# Redesigning a nanobody against thioredoxin domain-containing protein 17

The target is thioredoxin domain-containing protein 17 from Parasitengona: MNEITVNSCSELNETLQQKKNEFRKIFILFTGSKDSEGNSWCPDCVKAEPVVKKTITKYSDQPSSLFVTAFVGARDVWKSAENAFRTSKDYRVRCVPTILKYGTSLRLEENQCADESLLEMLLEEE

The starting nanobody, numbered sequentially rather than by an antibody scheme, is: DVQLQASGGGSVQAGGSLRLSCVASQNINSFGYGGWYRQVPGSQRERVALIKGDSTLAAGSVEGRFTISRDNAKNSIYLQMNNLKPEDSAVYYCRAKGDGSYWGQGTQVTVSS

Co-folded model of the target and the binder:
């Protein structure tokens, strides 16, 4: 499974425009941005991170799949009602962490992102 | 080869409840995941609810109203549908996905306002 990291909604949009015809399945993790020391302000994102990494590794032999990590900003940037990830009609992110299957209505939110069975189901679903 | 028999559809007024059943011809414990999907004529089949092990996921449009479950002893997957709305009217299909993908024949749900 191929992995990309983006740090803004604009960067996410550009990445998806470039990659949408290259991959059959695209997943997007929306997660709290980390500070200069690598610390996250988002406890649920911290809980989900090791489970997400483990599950991506388990499904690493999917060359037609892309997993995008999108950092939504520091806590104050994320809390703004004008945050681009919140207002986007394509993503409509309302909480972090959120993992969505791009182009579908399937998403995992908050503690669901730390559920290995739900993650596996999301990555396996065709 | 796995065969799935879907049942439990019918006509109900808005606000009502139905329980759909899907019986598999063999043990469903070895499946990757199971689910319920629905289709309105002229539209693509949409995902309603999925189950793997004890974990379940429902589409946002039915979250809090529909509950997927399974009974391994009966090789069955269920969909409990509460507070039904006219927009829930569709043919409902169950699915079992493992090495292959298997579908039930569908059961019609009709919700009148």
């Amino acid at each position: 499974m191929n992995e990309i990291t983006v740090n803004s909604c604009s960067e996410l949009n550009e990445t998806l425009q470039q990659k949408k015809n290259e991959f059959r399945k695209i997943f997007i993790l929306f997660t709290g941005s980390k500070d200069s020391e690598g610390n996250s302000w988002c406890p649920d994102c911290v809980k989900a991170e090791p489970v997400v990494k483990k599950t991506i590794t388990k499904y690493s032999d999917q060359p037609s799949s892309l997993f995008v990590t999108a950092f939504v900003g520091a806590r104050d940037v994320w809390k703004s009602a004008e945050n681009a990830f919140r207002t986007s009609k394509d993503y409509r992110v309302r909480c972090v962490p959120t993992i969505l299957k791009y182009g579908t209505s399937l998403r995992l939110e908050e503690n669901q992102c730390a559920d290995e069975s739900l993650l596996e189901m999301l990555l396996e679903e065709e | 080869d796995v065969q799935l028999q879907a049942s439990g559809g019918g006509s109900v007024q808005a606000g009502g409840s139905l329980r759909l059943s899907c019986v598999a011809s063999q043990n469903i414990n070895s499946f990757g995941y199971g689910g319920w999907y629905r289709q309105v004529p002229g539209s693509q089949r949409e995902r309603v609810a999925l189950i793997k092990g004890d974990s379940t996921l429902a589409a946002g449009s039915v979250e809090g109203r529909f509950t997927i479950s399974r009974d391994n002893a009966k090789n069955s997957i269920y969909l409990q549908m509460n507070n039904l709305k006219p927009e829930d009217s569709a043919v409902y299909y169950c699915r079992a996905k493992g090495d292959g993908s298997y579908w039930g024949q569908g059961t019609q749900v009709t919700v009148s306002s």

Every structure and every effect on binding here is a computer prediction, not a measurement.

1. Q: Is the Y33->R mutant predicted to bind worse than the starting design? A: Yes, worse. In the starting binder, Y33 of CDR1 lies against the target's M121, E124 and E125. Arginine might seem a natural partner for those glutamates, but the mutant cannot be placed reliably on the target. The aromatic ring may offer a fit that positive charge cannot replace.

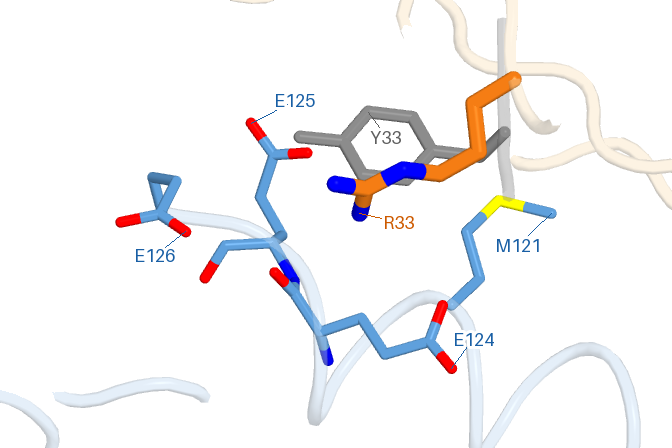
Y33->R is shown near target M121, E124, E125 and E126, with the old side chain gray, the new one orange and target residues blue. The close-ups each come from a single predicted structure, whose polar contacts are dashed; a bond that most other predictions lack is treated as absent in the text.

2. Q: Does F31->S + G32->T + G100->N favour binding or disfavour it? A: Neither, the prediction suggests, so the starting design stays. Binder positions 31 in CDR1 and 100 in CDR3 make no lasting contact before or after, and position 32 gives up only a glancing touch on target E124.

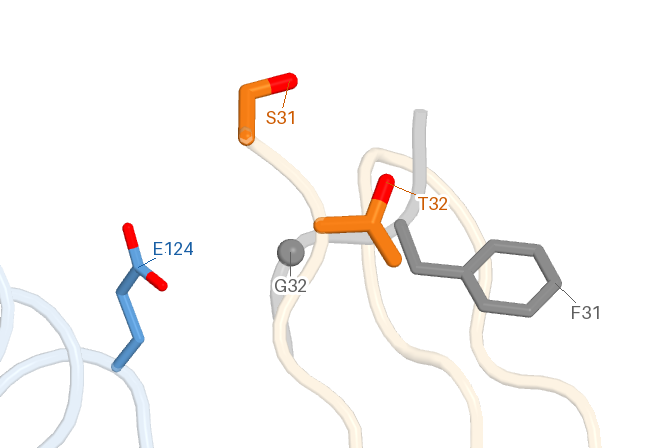
G32->T and F31->S are shown with target E124.

3. Q: Should I expect Y33->G + L50->W + I51->L to leave binding intact, or alter it? A: Expect it to get much worse. Glycine removes the binder's ring from target M121, E124 and E125. In CDR2, bulky tryptophan replaces a leucine resting on target L106 and M121, while the original I51 only grazes M121. No trustworthy bound arrangement emerges, and the blame cannot be divided among the three changes.

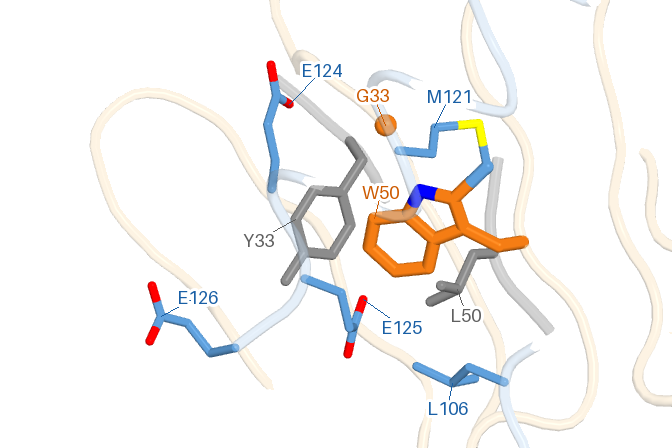
Y33->G and L50->W appear with target L106, M121, E124, E125 and E126.

4. Q: Does K97->N affect how the binder holds the target? A: It doesn't appear to in the model, and the change is not kept. K97 in the binder's CDR3 forms a salt bridge with target E126, whereas the neutral asparagine merely brushes target E124. That bridge may be dispensable because binder R95 also pairs with E126.

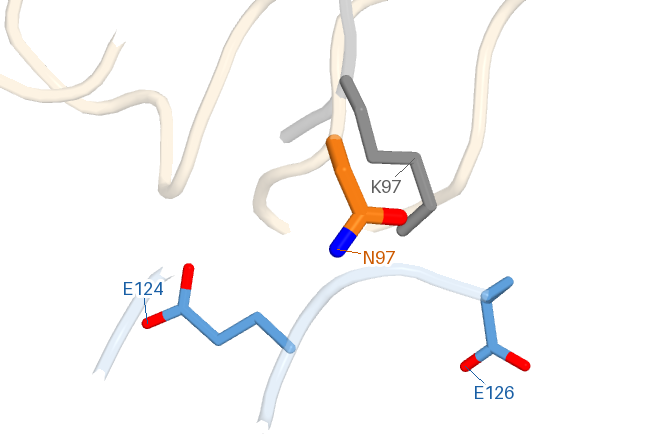
K97->N is drawn beside target E124 and E126.

5. Q: Suppose G32->I + Y33->V + L50->E were introduced. What would happen to binding? A: It is predicted to weaken sharply. Binder G32 hardly reaches the target, but Y33 and L50 both cover target M121. The mutant has no dependable bound structure. Plausibly, valine covers too little, and glutamate is unwelcome on a greasy patch bordered by acidic residues.

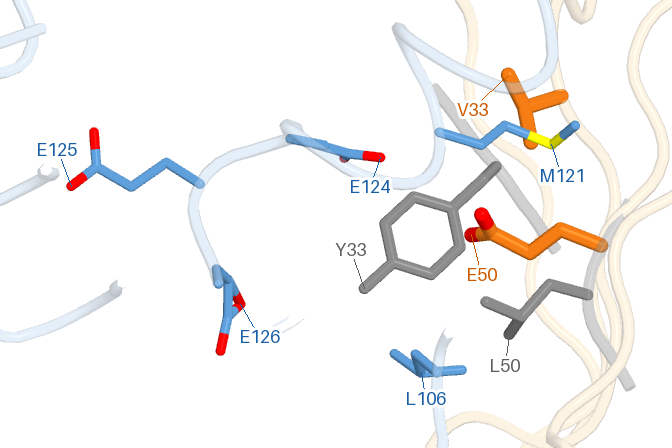
Y33->V and L50->E are shown with target L106, M121, E124, E125 and E126.

6. Q: Is L50->F + K52->N + A59->R worse at binding than the running best? A: Yes, far worse by prediction. Binder K52 bridges to target E120 and E124, a charge pairing asparagine cannot supply. Phenylalanine adds bulk where L50 meets target L106 and M121, and A59 has no stable contact to lose. Losing the bridges is a reasonable suspect, but the mutant's placement is uncertain and no change is isolated.

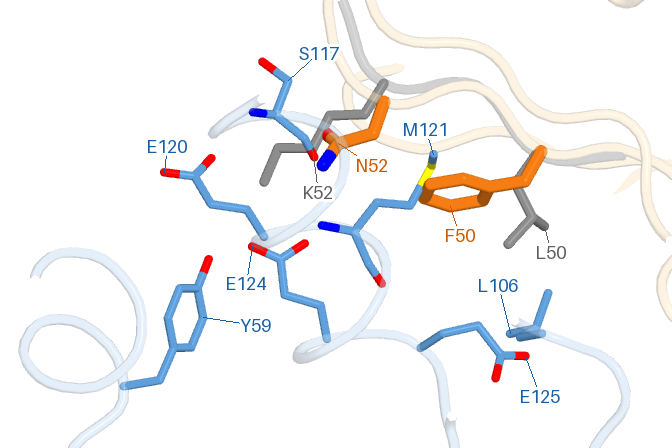
K52->N and L50->F are laid onto the earlier design's pose, near target L106, E120, M121 and E124.

7. Q: Does I51->Q favour binding or disfavour it? A: The model says it disfavours it. Either side chain at this CDR2 position only skims target M121, and binder R95 even gains a salt bridge to target E125, so the contacts don't explain the loss. Perhaps the hydrophobic isoleucine helps support the loop.

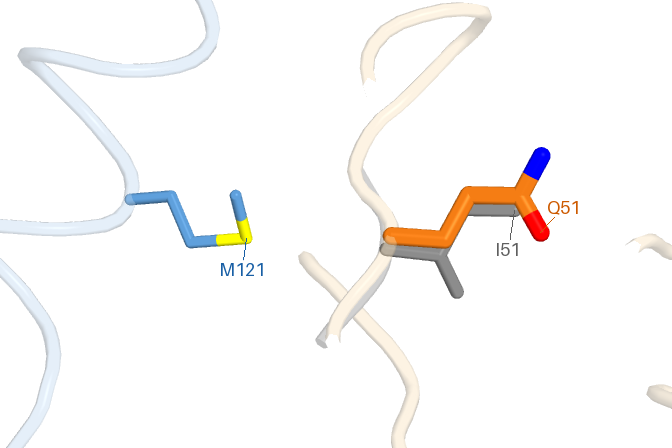
I51->Q appears alongside target M121.

8. Q: Should I expect G32->S + L50->G + L57->T to leave binding intact? A: Yes, computed binding is about the same, and the running best stands. Glycine gives up nearly all of binder L50's contact with target L106 and M121, while position 57 in CDR2 shifts from target L108 to L118 and M121. Binder S32 has no steady partner, and Y33 stops leaning on target E124 and E125. The new threonine contacts may offset these losses, as may binder R47 no longer sitting near the target's like-charged K101.

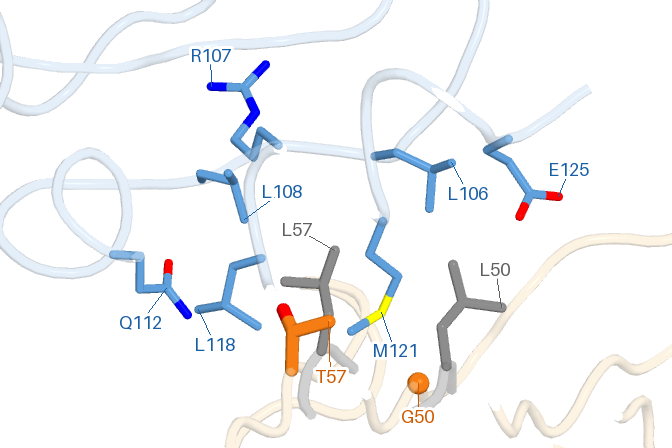
L57->T and L50->G are drawn with target residues including L106, L108, L118 and M121.

9. Q: Does S55->Q affect how the binder binds? A: It seems to: predicted binding weakens. S55 in the binder's CDR2 hydrogen-bonds to target D115 and sits against target L118. Glutamine can also form hydrogen bonds, but its longer, neutral side chain may not reproduce this one. With no convincing model of the complex, that remains a guess.

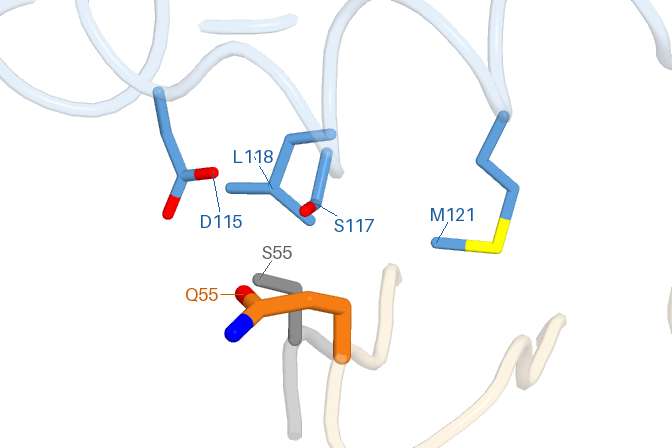
S55->Q is shown near target D115, S117, L118 and M121.

10. Q: Suppose Y33->V were introduced alone. What would happen to binding? A: It would probably weaken, according to the model, which finds no reliable way to seat the mutant. Valine is hydrophobic but short, and presumably cannot span target M121, E124 and E125 as the binder's tyrosine does.

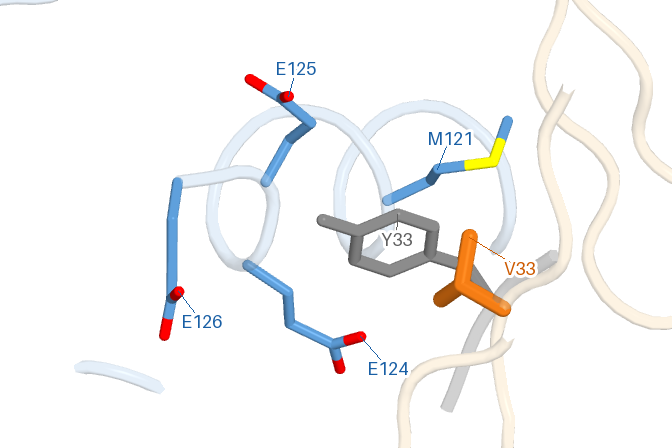
Y33->V is overlaid on the earlier design's pose, with target M121, E124, E125 and E126.

11. Q: Is the S55->K mutant worse at binding than the running best? A: No, it is predicted to be far better, and it becomes the running best. Serine's hydrogen bond to target D115 gives way to a salt bridge, and the lysine lies along target D115, S117 and L118. Binder L50 also picks up contact with target E125. Since glutamine loses ground at this position, the positive charge probably matters more than length alone.

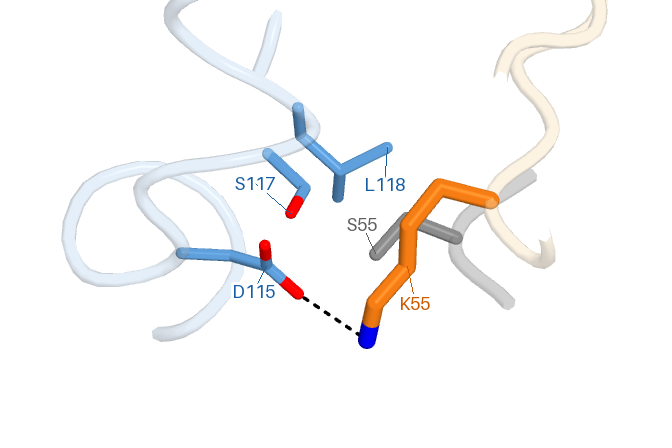
S55->K is shown with target D115, S117 and L118.

12. Q: Does L50->Y + L57->V + A59->E favour binding or disfavour it? A: It strongly disfavours it in the prediction. In the running best, L50 touches target M121 and E125, L57 rests on target L106 and L108, and A59 just reaches target S105 and L106. The mutant's contacts are too uncertain to read. Enlarging one leucine, shortening the other and adding a charge may together spoil CDR2's fit on this largely hydrophobic surface.

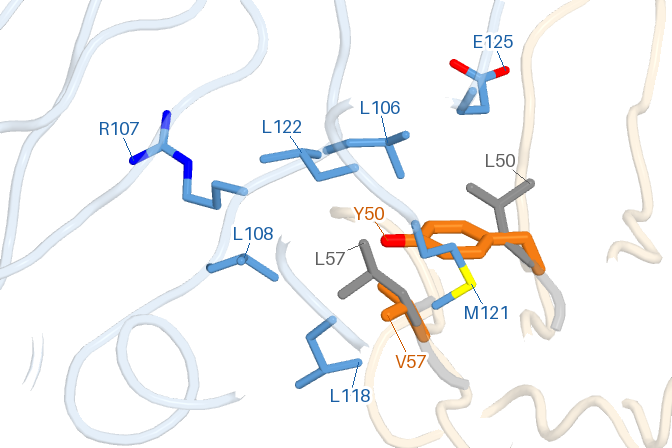
L57->V and L50->Y are laid onto the earlier design's pose, near target L106, L108, M121 and E125.

13. Q: Should I expect A58->Y to leave binding intact, or alter it? A: Expect a large turn for the worse. Neither residue at this CDR2 position engages the target steadily. Elsewhere, binder R47 loses contact with target T104 and binder K97 gains contact with target E126. These small shifts don't account for such a drop, though the large ring might disturb the binder's own shape.

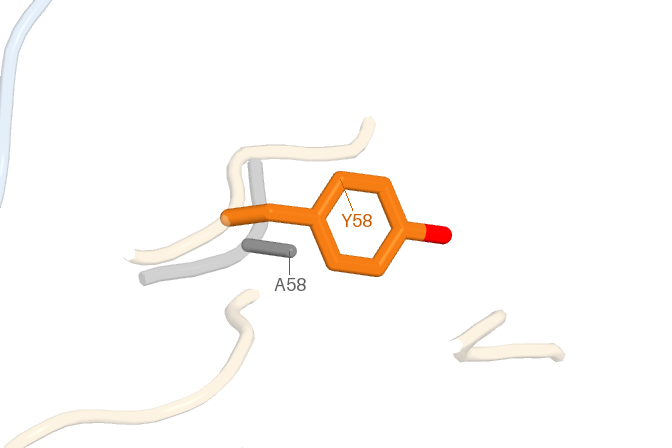
A58->Y is shown with no target residue close enough to draw.

14. Q: Does Y33->F + G34->L + K52->R affect binding? A: It seems to: modelled binding weakens greatly. In the running best, Y33 hydrogen-bonds to the backbone of target E126. Phenylalanine lies against target M121, E124 and E125 but lacks the hydroxyl for that bond. Binder R52 keeps the bridges to target E120 and E124, binder R95 gains one to target E125, and position 34 stays out of contact. The missing hydroxyl or crowding by L34 could be responsible.

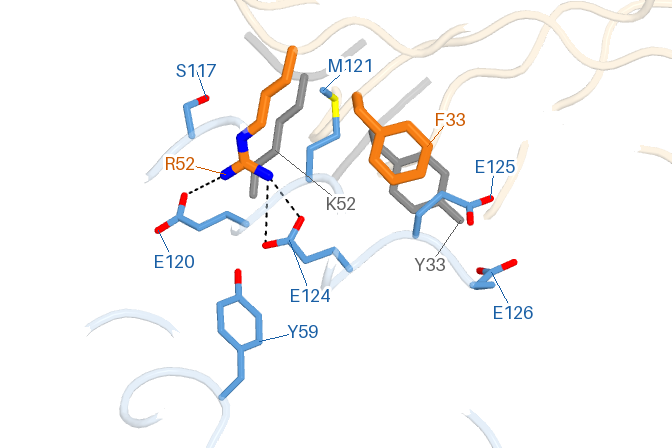
K52->R and Y33->F appear with target residues including E120, M121, E124, E125 and E126.

15. Q: Suppose K52->R + T56->A + L57->I were introduced. What would happen to binding? A: It is predicted to improve, and this mutant becomes the running best. Binder R52 preserves lysine's bridges to target E120 and E124 and its contact with M121, while position 56 remains marginal. Position 57 trades target L106 for M121 and L122 while keeping L108, and binder R95 adds a bridge to target E125. Isoleucine's branching may suit this hydrophobic spot between strand and helix, but no single change can claim the gain.

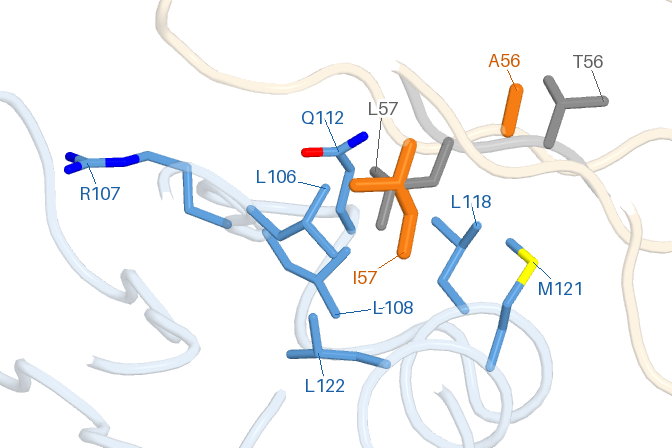
L57->I and T56->A are drawn with target residues including L106, L108, Q112, L118, M121 and L122.

16. Q: Is G32->T + Y33->F + S101->I worse at binding than the running best? A: Yes, the prediction is much worse. Binder position 32 stays clear of the target, and I101 in CDR3 makes only a faint new contact with target E126. F33 still covers target M121 and E125 and adds E124, but the hydrogen bond to the E126 backbone disappears, as does binder R95's bridge to E125. Those polar losses may explain the drop.

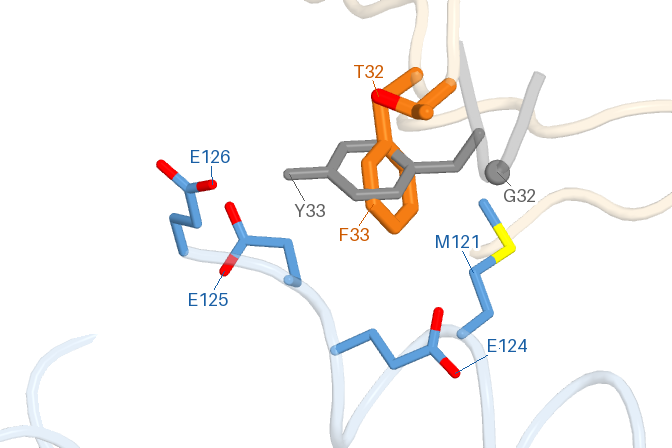
Y33->F and G32->T are shown beside target M121, E124, E125 and E126.

17. Q: Does Y33->F by itself favour binding or disfavour it? A: It heavily disfavours predicted binding, so the tyrosine stays. Binder Y33 rests on target M121 and E125 and hydrogen-bonds to the E126 backbone. Removing just its hydroxyl leaves no credible bound arrangement, which suggests that this bond matters and that Y33->F could account for much of the loss in mutants 14 and 16.

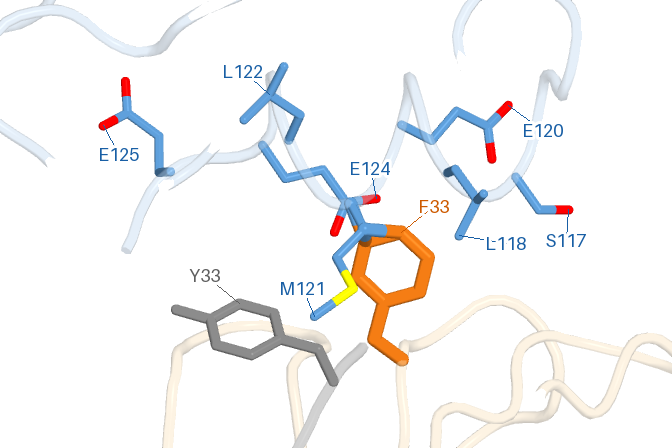
Y33->F appears with target residues including E120, M121, E124 and E125.

The best design overall carries K52->R + S55->K + T56->A + L57->I, all in CDR2. It is predicted to bind far better than the start, with moderate confidence in the modelled interface.

Its sequence is: DVQLQASGGGSVQAGGSLRLSCVASQNINSFGYGGWYRQVPGSQRERVALIRGDKAIAAGSVEGRFTISRDNAKNSIYLQMNNLKPEDSAVYYCRAKGDGSYWGQGTQVTVSS

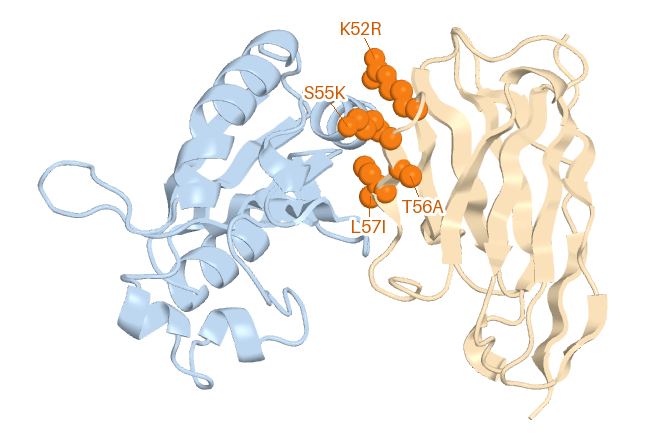
The whole final complex shows the target in pale blue and the binder in pale orange, with side chains that differ from the start as orange spheres.

What does this target want from a binder? The predictions favour positive charges aimed at its acidic residues, around a hydrophobic centre. The clearest single gain is lysine at binder position 55, facing target D115. At position 52, lysine or arginine pairs with target E120 and E124. Binder R47, R95 and Y37 hold the target's acidic tail at E125 and E126, and binder E63 pairs with target R94, although none of these four is tested by a change.

At the centre, the predictions favour tyrosine at binder position 33, with its ring on target M121 and E125 and its hydroxyl available to the E126 backbone. Isoleucine at 57 fits against target L108, M121 and L122, though its benefit is seen only alongside other changes. Leucine at 50 covers target L106 and M121. A mutant with glycine there holds level, while every combination with an aromatic residue or glutamate there fares much worse.

The predictions argue against replacing binder Y33, even with phenylalanine, against glutamine at 51 or 55, and against tyrosine at 58. Positive charge appears to help only where it is well placed: arginine at 33 lowers predicted binding, and removing the charge at 97 makes little difference.